# Fitting an antibody to an EthD domain

The target is an EthD domain-containing protein from the Hypocreomycetidae, possibly just one domain of it. The binding site combines helical surface, exposed strand residues and a loop.

Target sequence: MGTITTTALYPRTEGKKFDIDYYIGRHLPLAEKIWGPLGMKDWSVVAFKDDKAGNKPLYRYKVVSRWTSIDAIKKATTTAEGKAVLDDAVNYTDEVPIVLVGEENWSKSVDLARD

Starting antibody Fv: VH: EVQLVESGGGLIQPGGSLRLSCAASGLLLVFSLLSWVRQAPGKGLEWVSVILVIGLTDYADSVKGRFTISRDNSKNTLYLQMNSLRAEDTAVYYCARLEPGGLSWGQGTLVTVSS VL: DIQMTQSPSSLSASVGDRVTITCQASQDIGNNLNWYQQKPGKAPKLLIYDASSLQTGVPSRFSGSGSGTDFTFTISSLQPEDIATYYCQQEDEGVLTFGQGTRLEIK

Here is the predicted structure of the unmutated complex.
């Protein structure tokens, strides 16, 4: 029984925006306040790098959250209180993310060589 | 202004298949809870299926295994694939968005299943 | 699964009468109960949400009350344009349940 995750993958679409400062400074604190008590354990944001030729990646950001259960995600996204986090999306983006729910069944931290 | 427009209804023989579409405007489906509700001629409203924001789905027992709800968030369109159709599936099919203050409804599309 | 039992299934009343329709849930649903009006050939129209809140633009003769398992919808003074079928509805984690409907006619 692995950790339940949500992944939102935000594309880079010409003419559309993603306000990362609002996302980090306003949206994620809101998500912690509302979804934290509903079962969101943590979050991380990946900003994708340009390639060596300086080309922009097809995706801007990946956002991963870990949750206590699938039922917690269902409640967080269907109740009036929990939907407030979804409603905030208009304030940071007009991109259409890919949204996936998964289970982390295989993981390991690889130790570095000891002194 | 939010609009939901259903299409794809028609006359089909028992055992046949049909795909309904619901085109949305004034909202992004990726952040919305979406449902199909049907009404047989002269009968009450019957919930058919829902797709949650996170992509999880659920179905009424009467259609489970025969109908598949899906969406294409980039086209802002909801779908209902109906297989192994029966006479009792004859109904007007409504697309609906779940909101805190109730449902937003399309105008419906008629499906008739008859020999 | 939550069951919604709506009564009566049909009703005939005169203009000016007070009309009452009831809805009973098989388990406690708090105030998560909506009322819709549907005229022939039209999509349902929301009248009352959260058991007792009047939707914007809906006449004040319509009201709702109740909580838990027992809910009541009232038209204080029936008007000719209120001929319709009325439905209660609840939602639980995206799953919708409707009452079987009450067809209202004018005598």
């Amino acid at each position: 029984m692995g950790t339940i995750t949500t992944t939102a993958l935000y594309p880079r679409t010409e003419g559309k925006k993603f306000d990362i400062d609002y996302y980090i400074g306003r949206h994620l604190p809101l998500a912690e306040k509302i979804w934290g008590p509903l079962g969101m354990k943590d979050w991380s944001v990946v900003a994708f790098k340009d390639d060596k030729a300086g080309n922009k990646p097809l995706y801007r950001y990946k956002v991963v959250s870990r949750w206590t259960s699938i039922d917690a995600i269902k409640k967080a996204t269907t109740t009036a209180e929990g939907k407030a986090v979804l409603d905030d999306a208009v304030n940071y983006t007009d991109e259409v993310p890919i949204v996936l729910v998964g289970e982390e069944n295989w993981s390991k931290s690889v130790d570095l060589a000891r002194d | 202004e939010v609009q939901l427009v259903e299409s794809g209804g028609g006359l089909i023989q028992p055992g046949g298949s049909l795909r309904l579409s619901c085109a949305a405007s004034g909202l992004l489906l990726v952040f919305s809870l979406l449902s199909w509700v049907r009404q047989a001629p002269g009968k009450g409203l019957e919930w058919v299926s829902v797709i949650l924001v996170i992509g999880l789905t659920d179905y009424a027992d009467s259609v489970k295994g025969r109908f598949t709800i899906s969406r294409d968030n980039s086209k802002n369109t909801l779908y209902l694939q109906m297989n192994s159709l029966r006479a009792e599936d004859t109904a007007v099919y409504y697309c609906a968005r779940l909101e805190p203050g109730g449902l937003s409804w399309g105008q419906g599309t008629l499906v008739t299943v008859s020999s | 699964d939550i069951q919604m039992t709506q009564s009566p299934s049909s009703l005939s009343a005169s203009v000016g009468d007070r009309v009452t329709i009831t809805c009973q849930a098989s388990q406690d649903i708090g105030n998560n109960l909506n009322w819709y009006q549907q005229k022939p050939g039209k999509a349902p129209k929301l009248l009352i949400y959260d058991a007792s809140s009047l939707q914007t633009g809906v006449p004040s003769r319509f009201s709702g009350s109740g909580s838990g398992t027992d809910f009541t919808f009232t038209i204080s003074s029936l008007q000719p344009e209120d001929i319709a079928t009325y439905y209660c509805q609840q939602e639980d984690e995206g799953v919708l349940t409707f009452g079987q409907g009450t067809r209202l006619e004018i005598k």

Binder residues are marked HC (heavy chain) or LC (light chain), and unmarked residues belong to the target. Numbering is sequential along each chain. All structures and binding effects here are computed, not measured. Each variant is built on and compared with the reference, the best design so far.

## Variant 1

The swaps are HC Phe31→Tyr and HC Leu56→Ser. The phenylalanine in CDR-H1 rests on Ala89 and Pro97, and the leucine in CDR-H2 lies against Lys74. This form is predicted to perform far worse than the reference. No reliable binding pose emerges, though adding hydroxyls at two nonpolar contacts is a plausible cause.

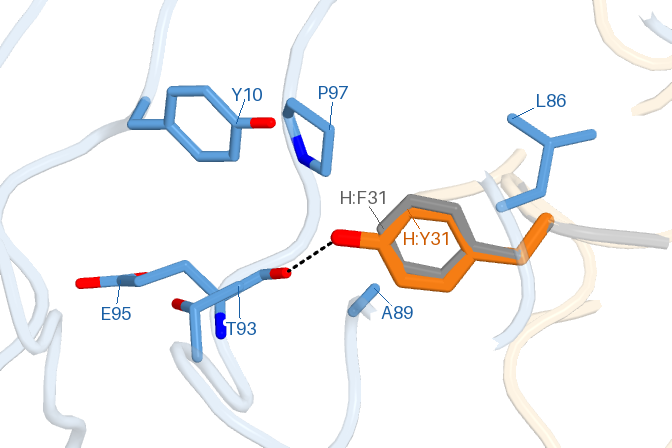
HC Phe31→Tyr near Ala89 and Pro97, with the old side chain gray, the new one orange and target residues blue. Dashes in these pictures mark polar contacts in a single prediction; the text goes by what most predictions agree on, which may be fewer bonds.

## Variant 2

HC Leu33→Ser replaces a CDR-H1 contact with Thr78 and Lys83, while HC Leu98→Ile alters a CDR-H3 residue that grazes Lys83. The binder ends up with weaker predicted binding. The isoleucine still only grazes Lys83, and the serine hardly reaches Thr77 and Thr78. Lost packing probably outweighs a new contact between HC Leu28 and Val96.

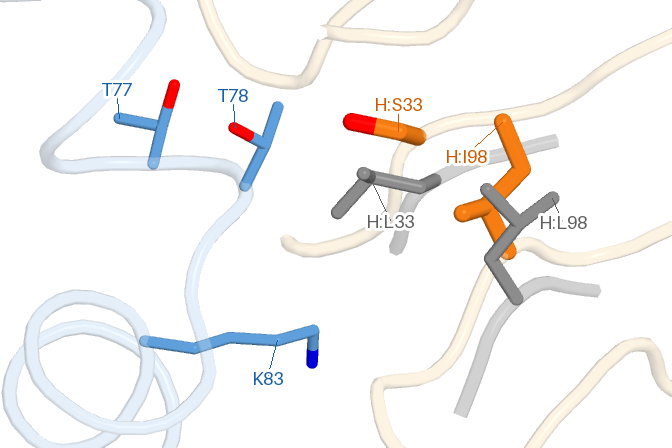
HC Leu33→Ser and HC Leu98→Ile beside Thr77, Thr78 and Lys83.

## Variant 3

HC Leu28→Met changes a CDR-H1 residue that brushes Val96, and HC Leu56→Phe enlarges the one against Lys74. The computed verdict is an improved binder, and this becomes the reference. The methionine settles on Asp94 and Val96, while the ring covers Ile70 as well as Lys74. Both reach more surface, so either may be responsible.

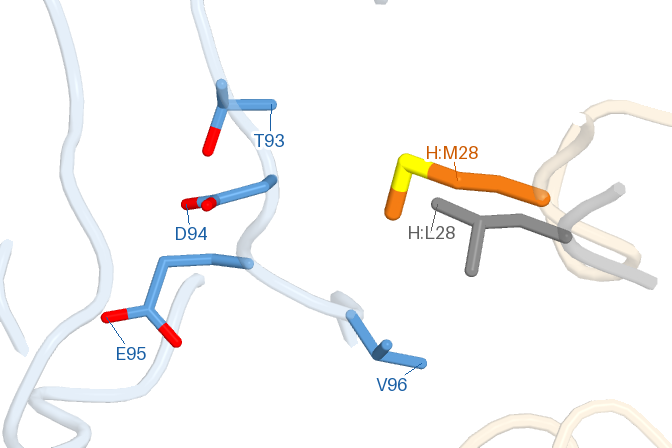
HC Leu28→Met beside Asp94, Glu95 and Val96.

## Variant 4

HC Met28→Phe replaces the contact with Asp94 and Val96, and LC Glu91→Ser shortens a CDR-L3 residue that skims Thr78. Predicted binding deteriorates sharply. With no dependable pose, the cause stays open, although a rigid ring may suit the target loop less well than flexible methionine.

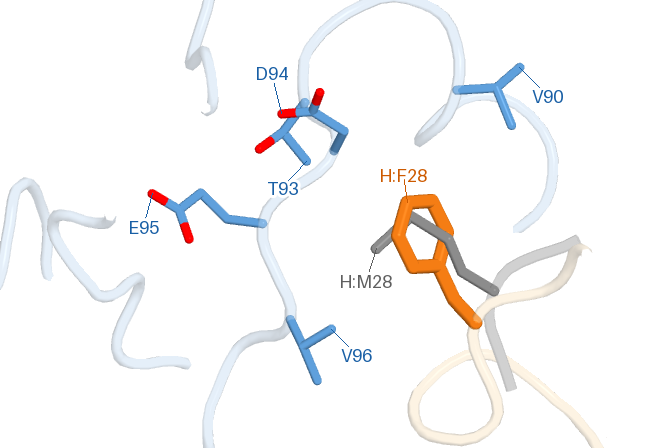
HC Met28→Phe near Asp94, Glu95 and Val96.

## Variant 5

This variant combines HC Leu33→Thr, HC Glu99→Tyr and LC Glu91→Arg. The leucine sits on Thr78, while the glutamates lightly touch Lys83 and Thr78, respectively. Predicted affinity stands below that of the reference. The threonine hydrogen-bonds to the Thr77 backbone, but the other new residues make only glancing contacts. Removing two negative charges and adding a positive one may be costly near Lys83.

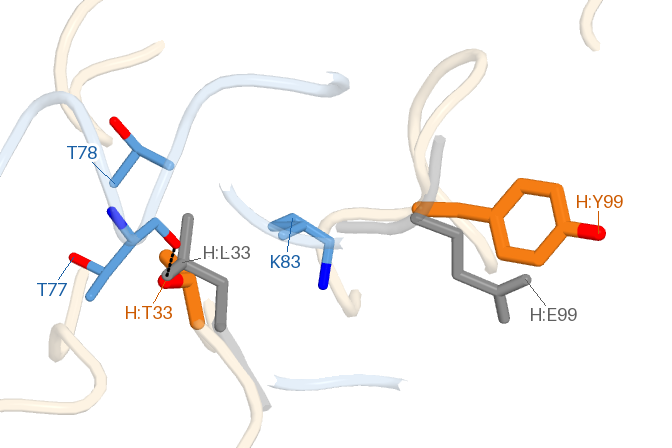
HC Leu33→Thr and HC Glu99→Tyr near Thr77, Thr78 and Lys83.

## Variant 6

HC Ile54→Leu reshapes a CDR-H2 residue resting on Ile73 and Val101, and HC Leu98→Phe enlarges one that just reaches Thr78 and Lys83. Modelled binding improves greatly, and both swaps enter the reference. The leucine keeps the same partners, while the ring now lies against Lys83, whose long hydrocarbon stem can suit an aromatic face. HC Met28 also gains Glu95 and HC Val53 gains Thr77, suggesting a closer overall fit despite HC Glu99 approaching the like-charged Asp87.

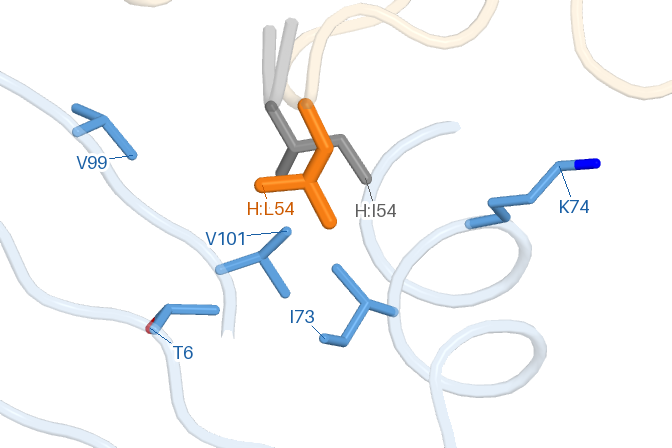
HC Ile54→Leu among Thr6, Ile73, Val99 and Val101.

## Variant 7

The swaps are HC Leu33→Asn, HC Val53→Ile and LC Glu93→Val. The leucine touches Thr78 and the valine touches Thr77 and Leu86. The glutamate, which began salt-bridged to Lys74, now lies on Lys75, near the like-charged Asp71.

This form is predicted to outperform the reference and replaces it. The asparagine hydrogen-bonds to the Thr77 backbone, the isoleucine retains both partners, and LC Val93 leans on Lys74. HC Leu54 trades Ile73 for Thr6. The hydrogen bond and relief of charge repulsion may both help.

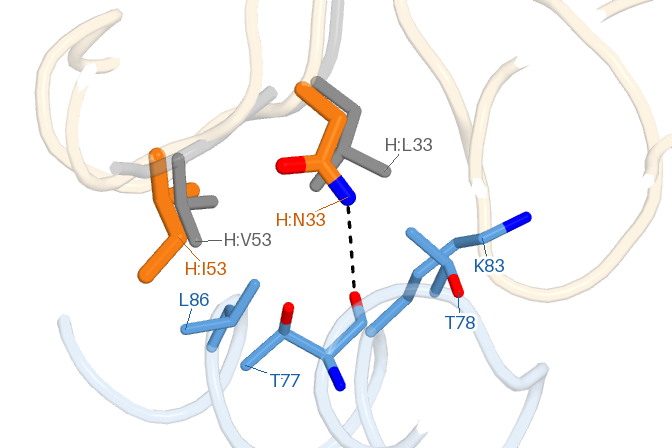
HC Leu33→Asn and HC Val53→Ile near Thr77, Thr78 and Leu86.

## Variant 8

HC Leu54→Phe enlarges the residue on Thr6, Val99 and Val101, and LC Gly94→Leu adds a side chain where CDR-L3 skims Thr78. The binder ends up with much weaker predicted binding. The ring also reaches Ile73, Thr77 and Leu100, and the leucine rests on Thr78. However, HC Met28 loses Glu95, HC Phe31 loses Thr93 and HC Phe98 loses Lys83, so local bulk may be displacing the rest of the interface.

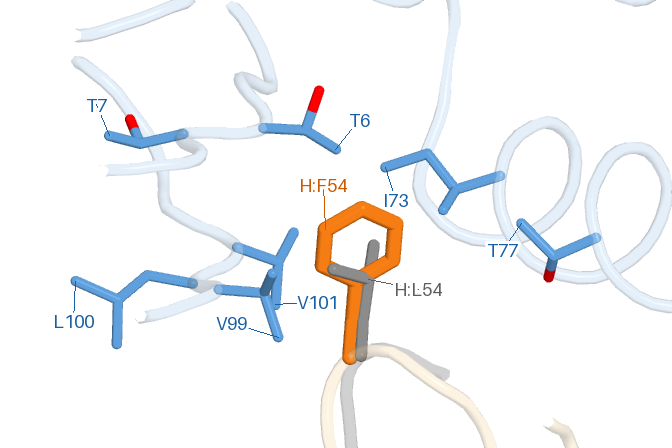
HC Leu54→Phe among Thr6, Ile73, Thr77, Val99 and Val101.

## Variant 9

HC Phe31→Leu removes the ring on Ala89, Thr93 and Pro97, while HC Leu54→Ile restores the original residue by Thr6, Val99 and Val101. The computed verdict is a severely impaired binder. The leucine only brushes its neighbours, the isoleucine shifts to Ile73 and Val101, and HC Met28 loses Asp94 and Glu95. Nonpolar character alone seems insufficient without the matching shape.

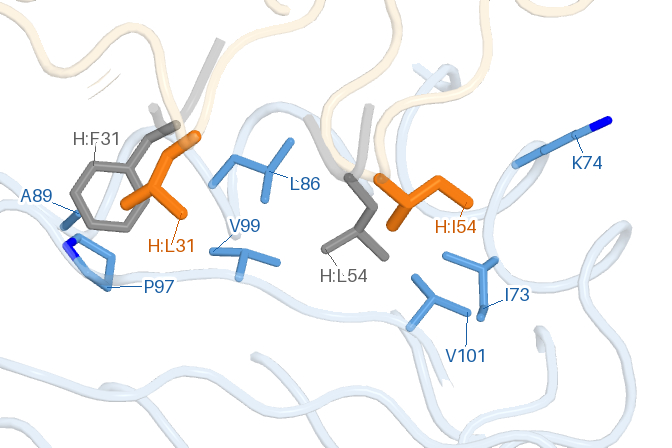
HC Phe31→Leu and HC Leu54→Ile near Ile73, Ala89, Pro97 and Val101.

## Variant 10

HC Val30→Leu lengthens a CDR-H1 residue on Val96 and Pro97, and LC Gly94→Pro replaces the glycine near Thr78. Predicted binding deteriorates steeply, and no trustworthy pose is found. Crowding at the first position or proline's backbone constraints at the second could be responsible.

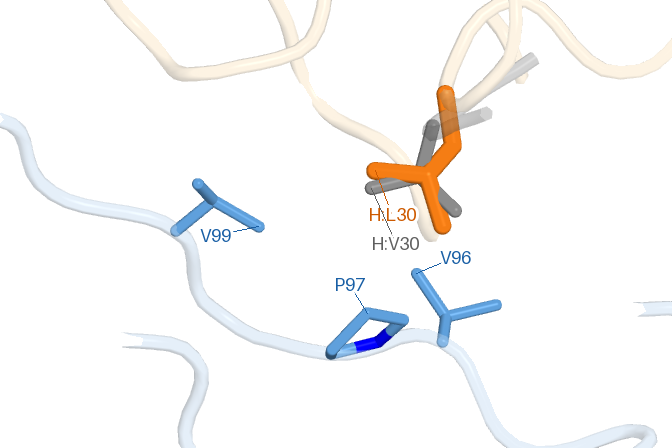
HC Val30→Leu beside Val96, Pro97 and Val99.

## Variant 11

HC Phe98→Leu takes the ring off Lys83, and LC Val93→Ile extends the residue on Lys74. Predicted affinity stands far below that of the reference. The isoleucine adds Lys75, but the leucine scarcely meets Lys83, which now has the like-charged HC Arg97 nearby. CDR-H1 contacts also thin out. Together with variant 6, this suggests the ring matters, though neither variant isolates it.

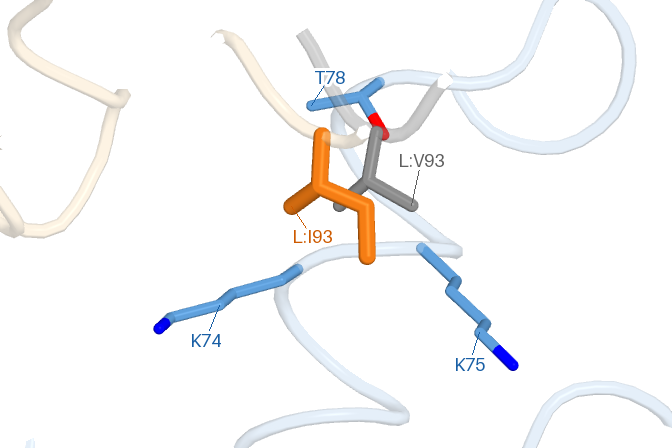
LC Val93→Ile near Lys74, Lys75 and Thr78.

## Variant 12

HC Val30→Phe puts a ring where valine meets Val96 and Pro97, while HC Phe56→Gln removes one from Ile70, Lys74 and Val101. Modelled binding worsens greatly. The new ring adds Val99, but the glutamine only grazes Lys74, and HC Leu54 loses Thr6. Uncovering the nonpolar patch is a likely cost.

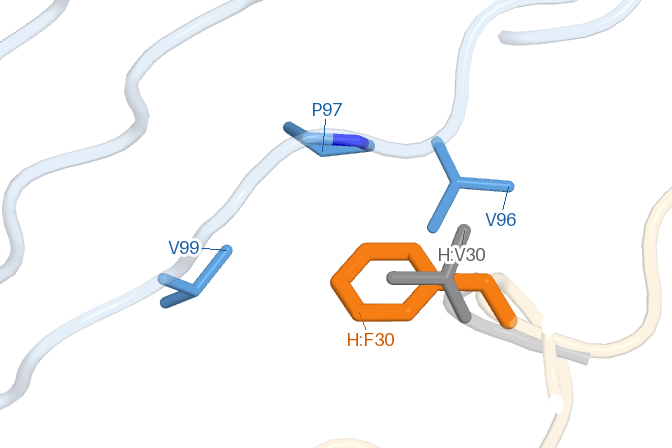
HC Val30→Phe beside Val96, Pro97 and Val99.

## Variant 13

HC Asn33→Leu replaces the residue hydrogen-bonded to Thr77, and LC Val93→His changes the one on Lys74. This form is predicted to perform worse than the reference. The leucine returns to Thr78 and the histidine moves to Lys75, while HC Glu99 loses a backbone hydrogen bond to Lys83. Losing both hydrogen bonds, along with packing on Lys74, may explain the decline.

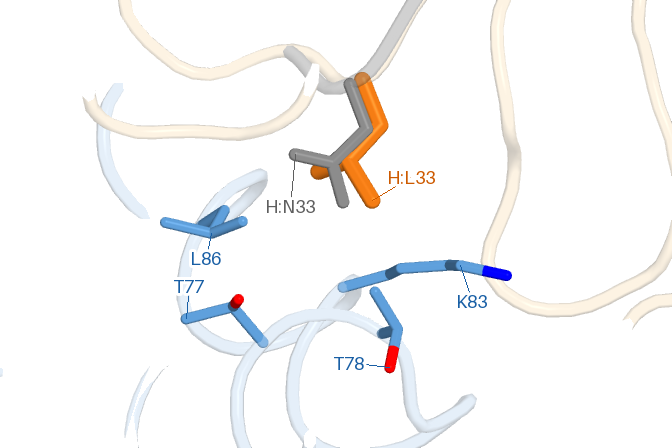
HC Asn33→Leu near Thr77, Thr78 and Lys83.

## Variant 14

The swaps are HC Ile53→Tyr, HC Phe56→Tyr and HC Arg97→Tyr. The isoleucine touches Thr77 and Leu86, the phenylalanine covers Ile70, Lys74 and Val101, and the CDR-H3 arginine forms a salt bridge with Asp87. The binder ends up with weaker predicted binding. The first two tyrosines keep their predecessors' partners, but the third finds no stable contact, making the lost salt bridge the leading suspect.

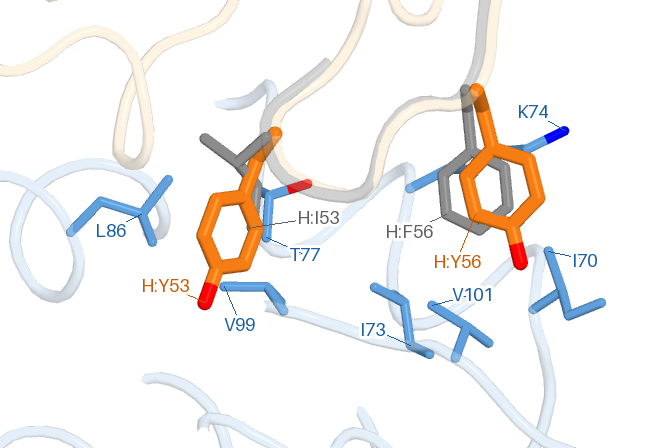
HC Phe56→Tyr and HC Ile53→Tyr near Ile70, Lys74, Thr77 and Leu86.

## Variant 15

HC Met28→Lys, HC Phe31→Tyr and HC Phe56→Trp alter three packing residues. The first lies along Asp94 to Val96, the second on Ala89, Thr93 and Pro97, and the third on Ile70, Lys74 and Val101. The computed verdict is a greatly impaired binder. No credible pose is available to explain it, although the tyrosine swap is shared with variant 1.

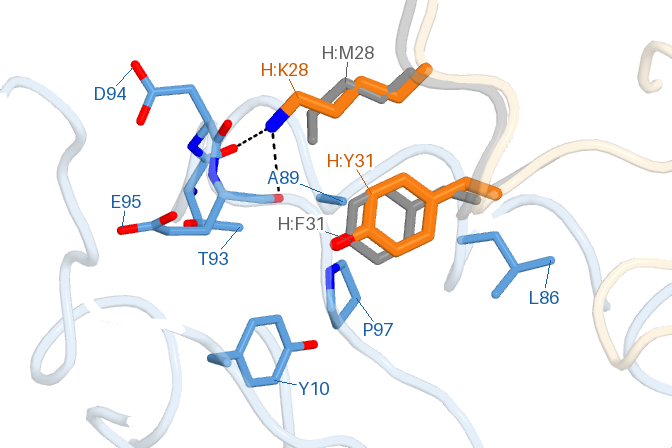
HC Phe31→Tyr and HC Met28→Lys near Ala89, Asp94, Glu95 and Pro97.

## Variant 16

HC Phe31→Tyr comes with LC Glu91→Gln and LC Gly94→Glu. The phenylalanine sits on Ala89, Thr93 and Pro97, the glutamate now forms a salt bridge with Lys83, and the glycine skims Thr78. Predicted binding deteriorates sharply. The tyrosine shifts to Leu86 and Ala89, perhaps because its hydroxyl fits poorly. The glutamine has no lasting contact, and HC Phe98 and HC Glu99 also release Lys83. A new salt bridge from LC Glu94 to Lys74 apparently cannot compensate.

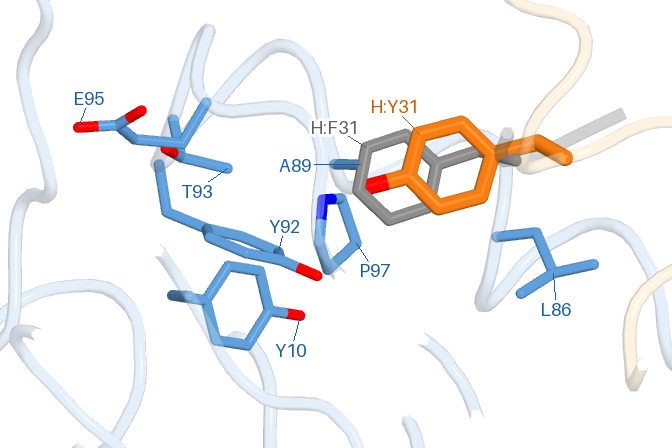
HC Phe31→Tyr among Leu86, Ala89, Thr93 and Pro97.

## Variant 17

This variant carries HC Asn33→Tyr, HC Arg97→His and HC Pro100→Tyr. The asparagine bonds to Thr77, the arginine pairs with Asp87, and the CDR-H3 proline nestles against Ala80, Lys83 and Ala84. Predicted affinity stands far below that of the reference. HC Tyr33 hydrogen-bonds to the Thr78 backbone and packs against Thr78 and Lys83, but the histidine holds nothing steadily and HC Tyr100 merely brushes Asp87. CDR-H3 probably loses much of its grip on the helix.

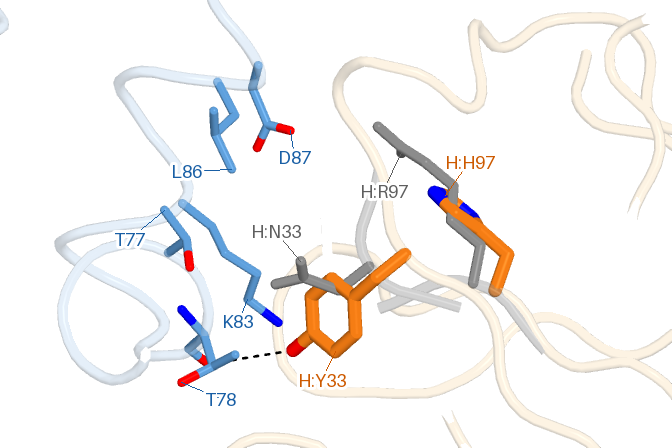
HC Asn33→Tyr and HC Arg97→His near Thr78, Lys83 and Asp87.

## Variant 18

HC Leu54→Ala trims the residue on Thr6, Val99 and Val101, and LC Glu91→His replaces a salt-bridge partner of Lys83. Modelled binding worsens greatly. The alanine hardly reaches Ile73, Val99 and Val101, and the histidine only skims Thr78 to Ala80. An underfilled nonpolar patch and the broken salt bridge may both contribute.

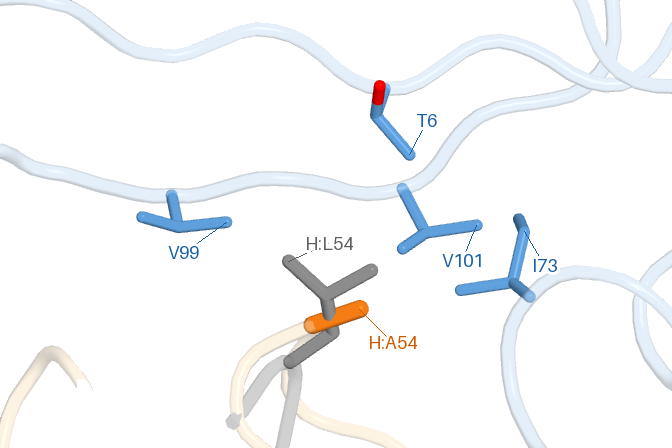
HC Leu54→Ala near Thr6, Ile73, Val99 and Val101.

## What this target wants

The best design is variant 7, predicted to bind far better than the start and with a confidently modelled interface. It carries HC Leu28→Met, HC Leu33→Asn, HC Val53→Ile, HC Ile54→Leu, HC Leu56→Phe, HC Leu98→Phe and LC Glu93→Val.

Final sequence: VH: EVQLVESGGGLIQPGGSLRLSCAASGLMLVFSNLSWVRQAPGKGLEWVSVILILGFTDYADSVKGRFTISRDNSKNTLYLQMNSLRAEDTAVYYCARFEPGGLSWGQGTLVTVSS VL: DIQMTQSPSSLSASVGDRVTITCQASQDIGNNLNWYQQKPGKAPKLLIYDASSLQTGVPSRFSGSGSGTDFTFTISSLQPEDIATYYCQQEDVGVLTFGQGTRLEIK

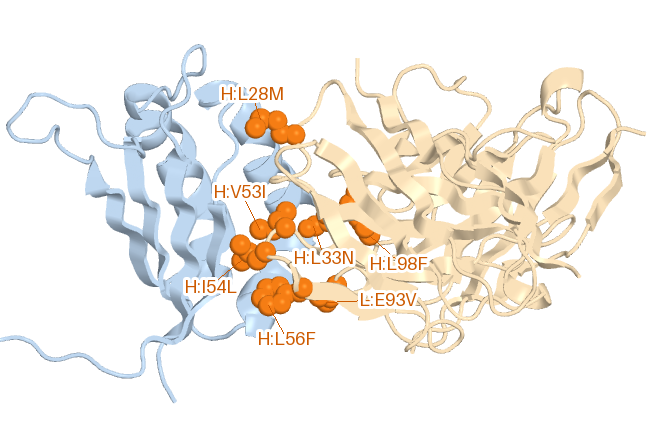
The final complex, with the target pale blue, the binder pale orange and changed side chains as orange spheres.

Because swaps always come in groups, individual preferences remain inferences. Along the target's Thr93 to Pro97 loop, the predictions favor flexible HC Met28, compact HC Val30 and the unsubstituted ring of HC Phe31. Across the neighbouring helix and strands, they favor medium-sized aliphatic residues, with HC Ile53 on Leu86 and HC Leu54 on Thr6, Val99 and Val101. Lys74 is best flanked by nonpolar HC Leu52, HC Phe56 and LC Val93.

Lys83 appears to want both packing, from HC Phe98 and HC Pro100, and a negative partner, LC Glu91. HC Arg97 supplies the positive charge for Asp87, and HC Asn33 offers a small amide to the Thr77 backbone.

The predictions argue against tyrosine at HC 31, smaller polar residues at HC 56, extra bulk at HC 30, resizing HC Leu54, replacing LC Gly94 and giving up either salt bridge. Above all, they favor new contacts that leave the rest of the interface seated.